The binder covered a mostly helical face of a bacterial anti-sigma factor antagonist, where exposed hydrophobic side chains lay among arginines and beside a short loop. It was an antibody Fv, made of heavy-chain (HC) and light-chain (LC) variable domains. All structures and binding effects described here came from computation rather than experiment.

Target sequence: MQIQDRKVDDILVVQPLEKRIDASVATEFKGKMVDWINTGSTRIVLDLSNVDFIDSSGLGAIVSSLKTIGNNGDLVISGIKETVMSLFRLTRMNRVFQIFSSEQEAIQALSKR

Starting design: VH: QVQLVQSGAEVRKPGASVTVSCKTSGYTFKNSFIVWVRQAPGQGLEWMGVIFPEEGITYFAQKFKGRVTLTRDTSTSTVFMELSSLRSDDTAIYYCARIGIEYDSSGRLTVKEFWGQGTLVTVSS VL: DIVMTQSPLSLPVTPGEAASISCRSSQSLSESDEDSYLDWYLQKPGQSPQLLIYLGSNRATGVPHRFSGSGSGTEFTLKISRVEAEDVGVYYCMQLYGDPTFGQGTKVEIK

This is the structural model for those sequences.
Amino acid sequence: MQIQDRKVDDILVVQPLEKRIDASVATEFKGKMVDWINTGSTRIVLDLSNVDFIDSSGLGAIVSSLKTIGNNGDLVISGIKETVMSLFRLTRMNRVFQIFSSEQEAIQALSKR
Amino acid sequence: QVQLVQSGAEVRKPGASVTVSCKTSGYTFKNSFIVWVRQAPGQGLEWMGVIFPEEGITYFAQKFKGRVTLTRDTSTSTVFMELSSLRSDDTAIYYCARIGIEYDSSGRLTVKEFWGQGTLVTVSS
Amino acid sequence: DIVMTQSPLSLPVTPGEAASISCRSSQSLSESDEDSYLDWYLQKPGQSPQLLIYLGSNRATGVPHRFSGSGSGTEFTLKISRVEAEDVGVYYCMQLYGDPTFGQGTKVEIK
């Protein structure tokens, strides 16, 4: 699974380069998120701007990452495309996660905390 | 086949708590969520909250924050709704519902919901 | 909270007639994308609610094609092209743009 990661101060920006987050990559994605969180990266922007499709396994990996952070940090979403946003609203994930239109807005929001 | 079977009717006094169970079958908890909705007698529907049973993640409508708790027992595929500090206007039928989101063979998103039968909770002074 | 206002509140129909139910929201349920964040439900007498239409215009699995949803922004319509006896009950719109809220319901009954 191709994932780009970078730091802005203490904020980790994670950007999957895959067009699909499905069963074929969900376990690896979850594993990488857990590793980052457990090694101290607990303020995360997940940039979904390259992602055209997420199935139930992909969604489960994202929700599991939120569970792993718990009360010890923040996980926010940026760059969601229309097809993915409809899934988030149907599953109420748009109420569980803060969602920003751009990576910059997400970083700015976390920086003010 | 997916079924949601709720616990039986409850009677409580104001200030007490009540727990309604929602047992699911024909469906795995993984990658799923259960919503709770209530309906006072002769009234419309009111959304209360949601639980993702595998992860235990919850979200509640503002009106119910602090009074509602959603939990689950994954070994019995059961979700529980507890409402505390009951008032007479909490008298209602309480429903659980599972939202099923599936992809057909062409990759299109489809939605199918499965509802429990409802549980009457009566709060009387 | 987003307020959902339905009209009419009571809709007597003759079997075979078309029926139309309106739902208005206190703020837009659409962004610049195609989907409107509004669902339609039917509660038949003595039954649990059932989903008819999701995201403005999509029929839920198993829902007959005589049901159609349309609209955008703050104005939405559910149409029943030919009402059948089993279509009686209370119809609710629900928005899922914010914390979900329902309209007050439209009771459809045979006259």

Numbering ran sequentially along each chain, following no antibody scheme. Binder residues carry HC or LC, and unprefixed residues belong to the target. At the outset, the heavy chain covered V63, L87, T91, M93 and the loop from F53 to D55, while the light chain faced E82, S86 and R89. Both reached L90, R92 and R95. Each mutant was made from, and compared with, the best design so far, called the parent.

## HC F52L

HC F52, in CDR-H2, rested against M93 and was replaced by leucine. Relative to the parent, the edit did not appreciably alter the predicted association. The leucine touched both V63 and M93, and HC I57 reached V96. An aliphatic side chain apparently served this hydrophobic patch about as well as a ring.

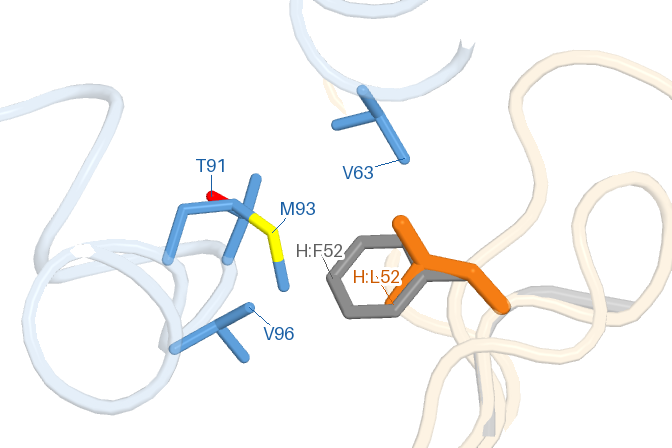
HC F52L near target V63, T91, M93 and V96, with the old side chain gray, the new one orange and target residues blue. In every panel, a dashed line is a polar contact in that particular model; the text goes by what most predictions agree on, which may be fewer bonds.

## LC Y97F

This edit removed the hydroxyl from LC Y97 in CDR-L3, a residue that lay against R89 and hydrogen-bonded to it through the backbone. Our model suggested little effect on recognition. Phenylalanine kept both interactions, so the hydroxyl seemed dispensable.

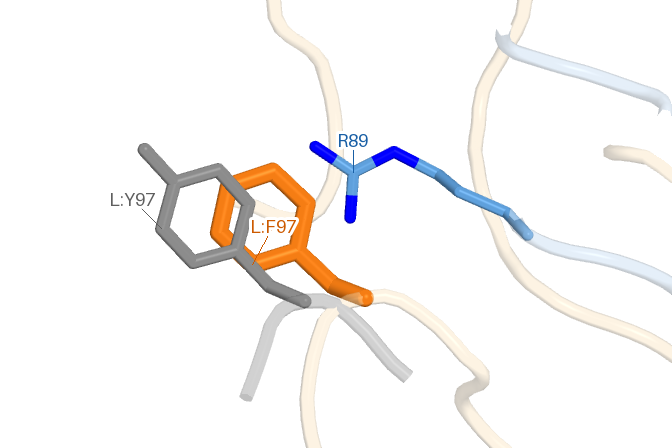
LC Y97F beside target R89.

## LC L96S

LC L96, in CDR-L3, contacted R89 and L90 and was changed to the small, polar serine. Benchmarked against the parent, the mutant ranked about equally for predicted binding. Serine only grazed R89, R92, N94 and R95, while HC F52 picked up T91. The leucine's packing may have contributed little, or its loss may have been offset.

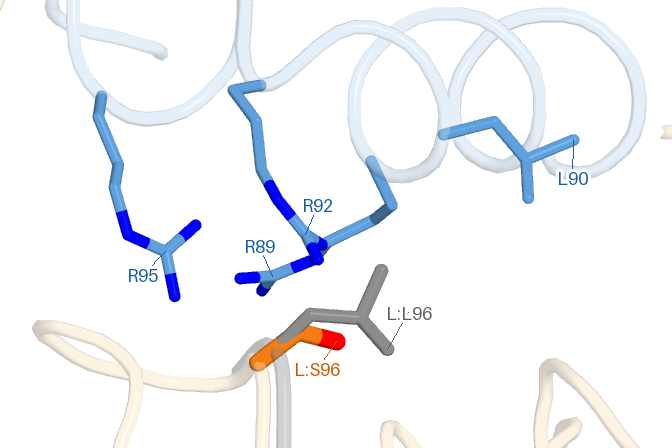
LC L96S with target R89, L90, R92 and R95.

## LC E34N

LC E34, in CDR-L1, pressed against E82 despite their shared negative charge. Swapped into the parent, neutral asparagine left modelled binding much as it was. It made no lasting contact with the target, so any relief from repulsion may have been small or cancelled by the lost packing.

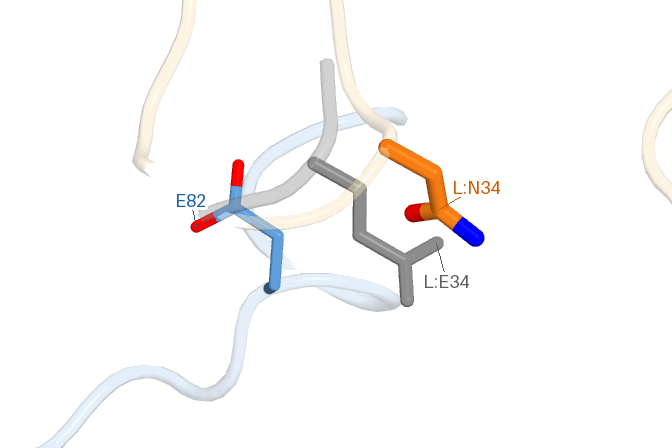
LC E34N near target E82.

## HC I99L

HC I99, in CDR-H3, only brushed L90 and was exchanged for its isomer leucine. With this edit in place, the binder was predicted to match the parent. Leucine stayed just as marginal to L90, as might be expected from a swap that preserved size and hydrophobicity. LC E34 also moved out of contact with E82.

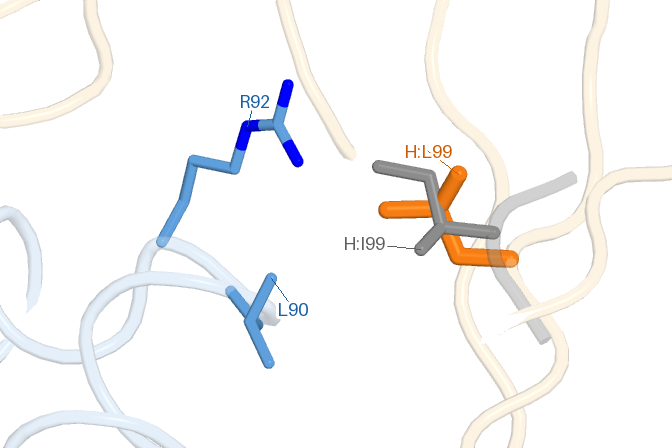
HC I99L near target L90 and R92.

## HC E54I and LC Y54G

Two peripheral residues were changed together: HC E54 in CDR-H2, which skimmed K67, and the framework residue LC Y54, which skimmed L90. The pair moved predicted binding essentially nowhere. Neither replacement held a contact with the target. LC L55 lost L90, while HC Y59 gained R92 and LC Y37 gained S86. Both edited positions seemed to matter little, although opposing effects could not be excluded.

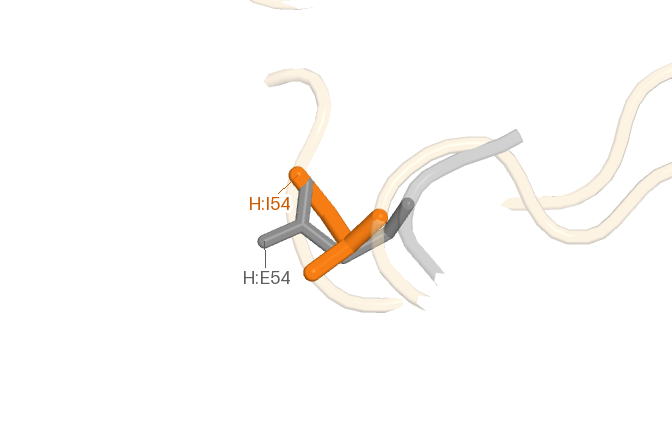
HC E54I, with no target residue close enough to be drawn.

## LC G98Y

LC G98, in CDR-L3, lay just within reach of R95 and was replaced by tyrosine. Relative to the parent, the computed association was about the same. The tyrosine settled against R95 and hydrogen-bonded to it, but these new contacts did not explain the lack of a gain.

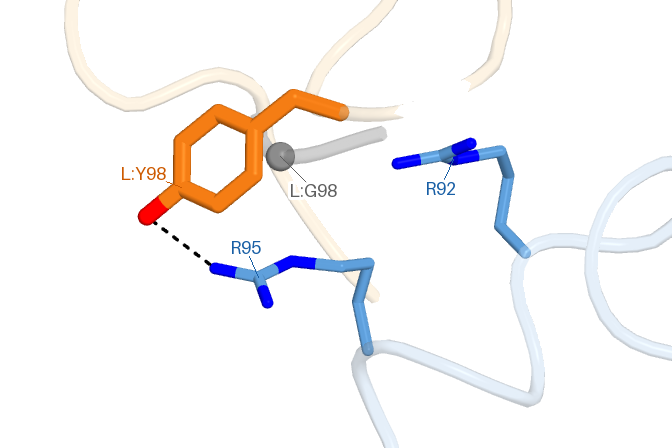
LC G98Y with target R92 and R95.

## LC E31Y

LC E31, in CDR-L1, formed a salt bridge with R89, and tyrosine was put in its place. Our model suggested that recognition was essentially unaffected. The bridge disappeared and the ring lay against E82 and M85 instead. Exposed salt bridges often contribute modestly because water competes for both charges, and the new packing may have covered the loss.

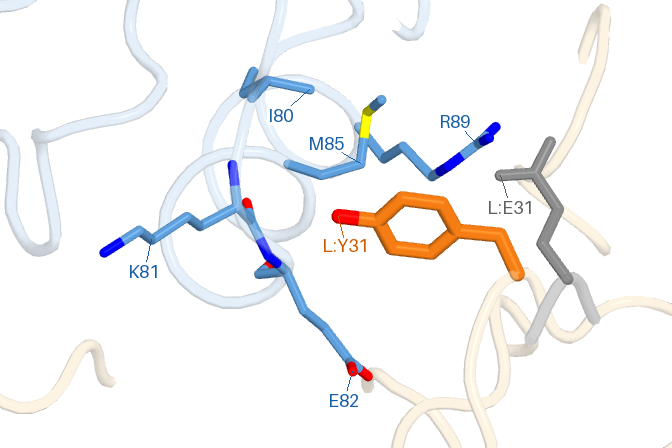
LC E31Y among target I80, K81, E82, M85 and R89.

## LC L96V

LC L96, which touched R89 and L90, was this time shortened to valine. Benchmarked against the parent, the mutant ranked about level in predicted binding. It gave up that packing and made a backbone hydrogen bond to R92, while HC V111 lost L90. Together with the serine mutant, this suggested that the position did not need a large side chain.

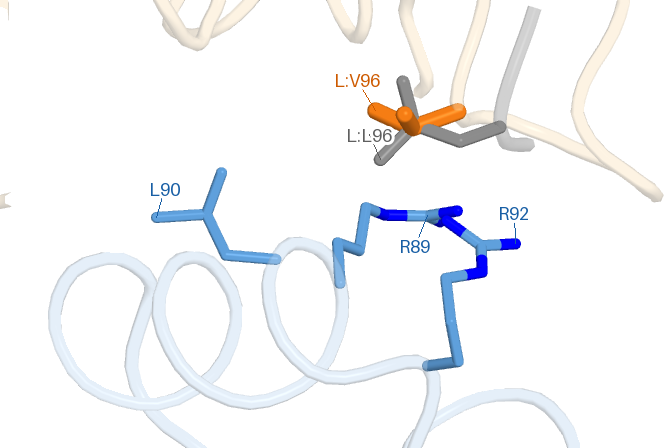
LC L96V with target R89, L90 and R92.

## HC F33K

HC F33, in CDR-H1, rested on T91 and was changed to lysine. Swapped into the parent, the edit severely impaired predicted binding. The complex could not be modelled reliably, so no new contacts could be assigned. Losing the ring was a plausible cause, perhaps compounded by placing a charge on a largely nonpolar surface close to R92.

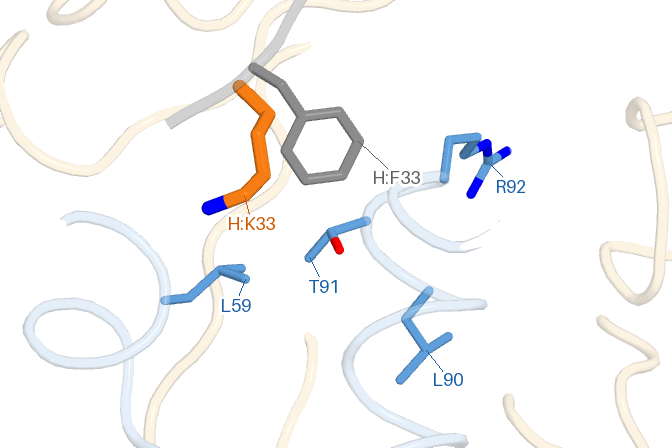
HC F33K near target L59, L90, T91 and R92.

## LC D35K

This edit reversed the charge of LC D35 in CDR-L1, which hydrogen-bonded to S86 and sat close to the acidic E82. With lysine in place, the binder was predicted to outbind the parent, and the mutant became the new parent.

The lysine lay along S86, LC Y37 gained packing and a hydrogen bond with that same serine, and HC F52 reached T91. A positive charge probably suited the neighbourhood of E82 better, although no salt bridge appeared. Since neutralizing LC E34 had made little difference, the tighter fit around S86 may also have mattered.

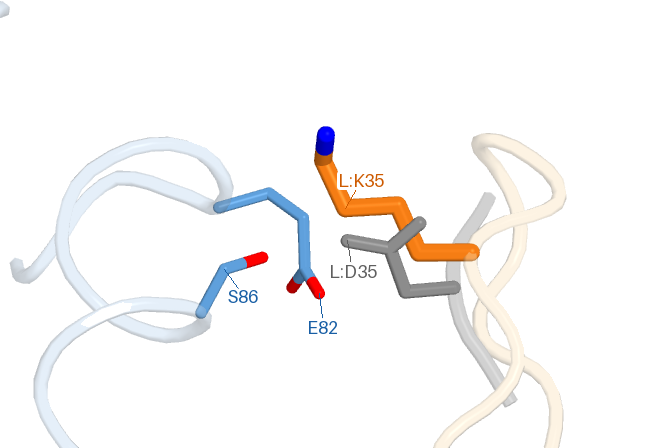
LC D35K beside target E82 and S86.

## HC E55D and HC Y103F

HC E55, in CDR-H2, touched V63 and was shortened to aspartate. At the same time, HC Y103 in CDR-H3, which covered F53, I54 and D55 and hydrogen-bonded to the I54 backbone, became phenylalanine. Together the edits pushed predicted binding sharply downward.

No dependable model of the complex emerged. Removing the tyrosine hydroxyl may have broken the bond to I54, and aspartate may have fitted poorly beside the nonpolar V63, but neither edit was tested alone.

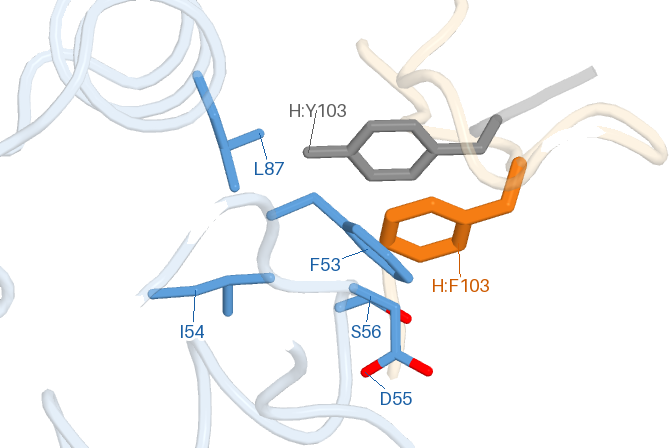
HC Y103F with target F53, I54, D55, S56 and L87.

## HC E55V

HC E55, still resting against V63, was next replaced by valine. Relative to the parent, the edit strengthened the predicted association, and it was carried forward alongside LC D35K.

Valine nestled against S64 and K67, and the surrounding contacts shifted. HC N31 hydrogen-bonded to S57 and HC F33 reached L59 and M93, while HC F52 left T91 and M93 and HC Y59 lost a hydrogen bond to R95. A compact, uncharged side chain probably let the heavy chain sit better on this helix, without the cost of stripping water from a carboxylate.

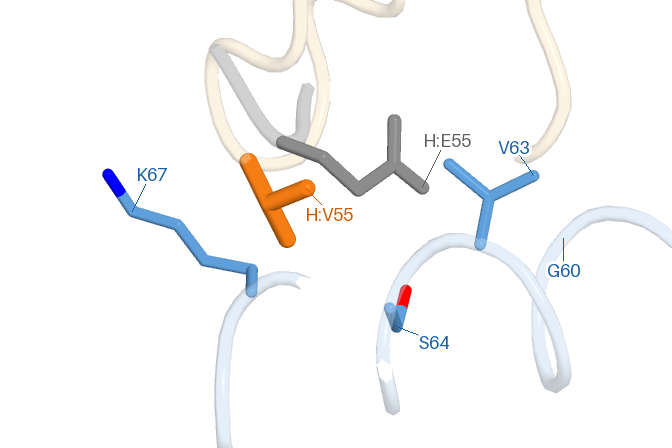
HC E55V with target G60, V63, S64 and K67.

## HC F52Y

HC F52 now lay over G60 and V63, and this edit gave its ring a hydroxyl. Our model suggested no real change in recognition. Tyrosine kept the same contacts and found no hydrogen-bonding partner on the target. As with leucine earlier, a bulky, mostly nonpolar side chain seemed sufficient.

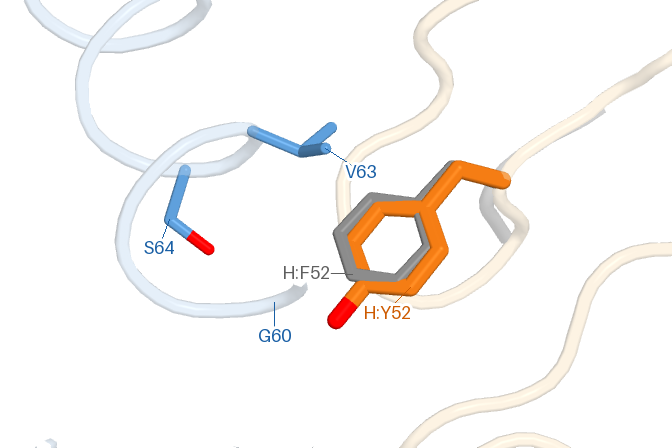
HC F52Y with target G60, V63 and S64.

## HC I99Y

HC I99, in faint contact with L90, T91 and R92, was enlarged to tyrosine. Benchmarked against the parent, the mutant ranked lower for predicted binding. The ring made firmer contact with L90, and HC Y59 regained its hydrogen bond to R95, so the contacts did not account for the decline. Because leucine had been tolerated, the larger, more polar residue may have crowded the base of CDR-H3.

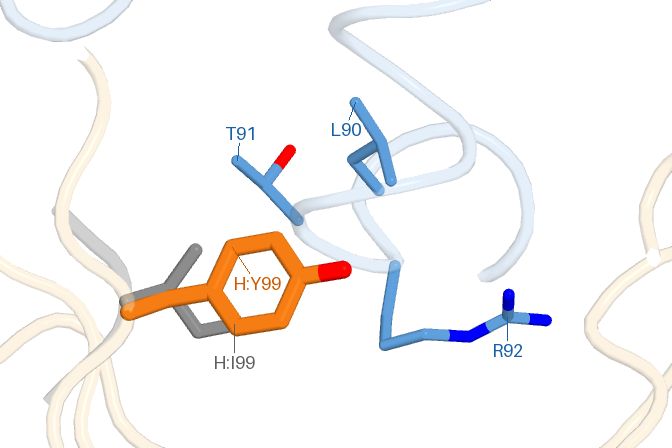
HC I99Y with target L90, T91 and R92.

## HC F33L

HC F33, which by then spanned L59, V63, T91 and M93, was changed to leucine. Swapped into the parent, the edit greatly impaired modelled binding. Leucine retained only T91, and HC N31 lost its hydrogen bond to S57. Taken with the lysine mutant, this implied that hydrophobicity alone was insufficient and that the broad, flat ring was needed to fill the site.

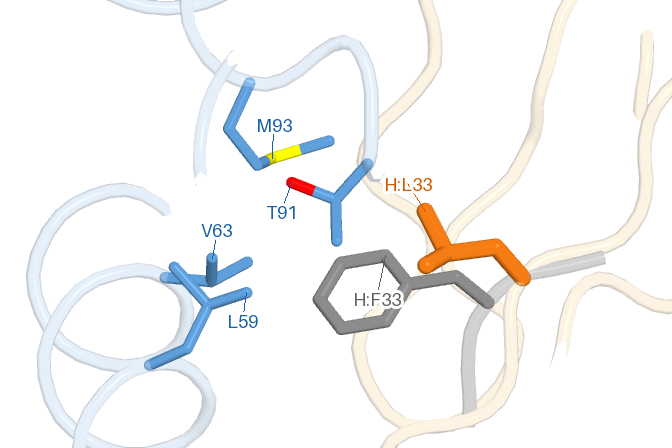
HC F33L among target L59, V63, T91 and M93.

## HC G107D and LC Y97W

HC G107 in CDR-H3, which grazed F53, became aspartate. In the same mutant, tryptophan replaced LC Y97, which lay against R89 and bonded to it through the backbone. With both edits in place, the binder was predicted to outperform the parent, and both were kept.

The aspartate formed a salt bridge with R20 and leaned on F53. The tryptophan preserved the interactions with R89 and added a backbone hydrogen bond to N94. Next door, LC L96 traded its packing against R89 for a backbone hydrogen bond and reached R92. Either the new charge pair or the reseated CDR-L3 could have produced the gain, and their shares could not be separated.

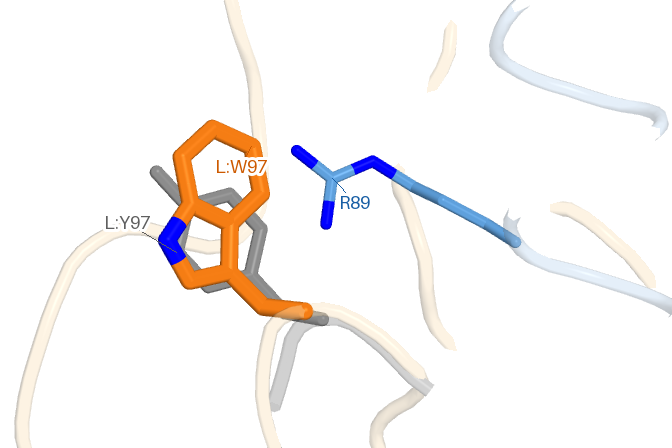
LC Y97W beside target R89.

## What the target wanted

The best design carried HC E55V, HC G107D, LC D35K and LC Y97W. It ranked far above the starting design in predicted binding, and its interface was modelled with confidence.

Final design: VH: QVQLVQSGAEVRKPGASVTVSCKTSGYTFKNSFIVWVRQAPGQGLEWMGVIFPEVGITYFAQKFKGRVTLTRDTSTSTVFMELSSLRSDDTAIYYCARIGIEYDSSDRLTVKEFWGQGTLVTVSS VL: DIVMTQSPLSLPVTPGEAASISCRSSQSLSESDEKSYLDWYLQKPGQSPQLLIYLGSNRATGVPHRFSGSGSGTEFTLKISRVEAEDVGVYYCMQLWGDPTFGQGTKVEIK

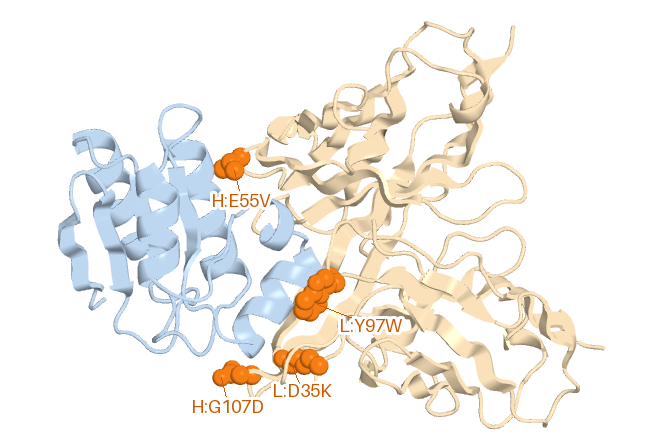
The final complex, with the target pale blue, the binder pale orange and the side chains that differ from the start shown as orange spheres.

The predictions favored a hydrophobic core built around HC F33, whose ring covered L59, T91 and M93. Beside it, they preferred a small nonpolar residue at HC 55, against S64 and K67, and accepted leucine, phenylalanine or tyrosine at HC 52. HC I57 and HC Y59 extended this surface to V96, and HC I101, HC L109 and HC V111 covered L87 and L90, although these positions were never varied.

Around the core, the predictions favored lysine at LC 35, near E82 and S86, and every aromatic residue tried at LC 97 kept its contact with R89. Tryptophan there and aspartate at HC 107, facing R20, were supported only as a pair. Tyrosine remained the cautious choice at HC 103, where it bonded to the I54 backbone. LC 31, LC 34, LC 96 and LC 98 tolerated the changes tried.

The edits to avoid, by these predictions, were lysine or leucine at HC 33, tyrosine in place of an aliphatic residue at HC 99, and HC E55D combined with HC Y103F.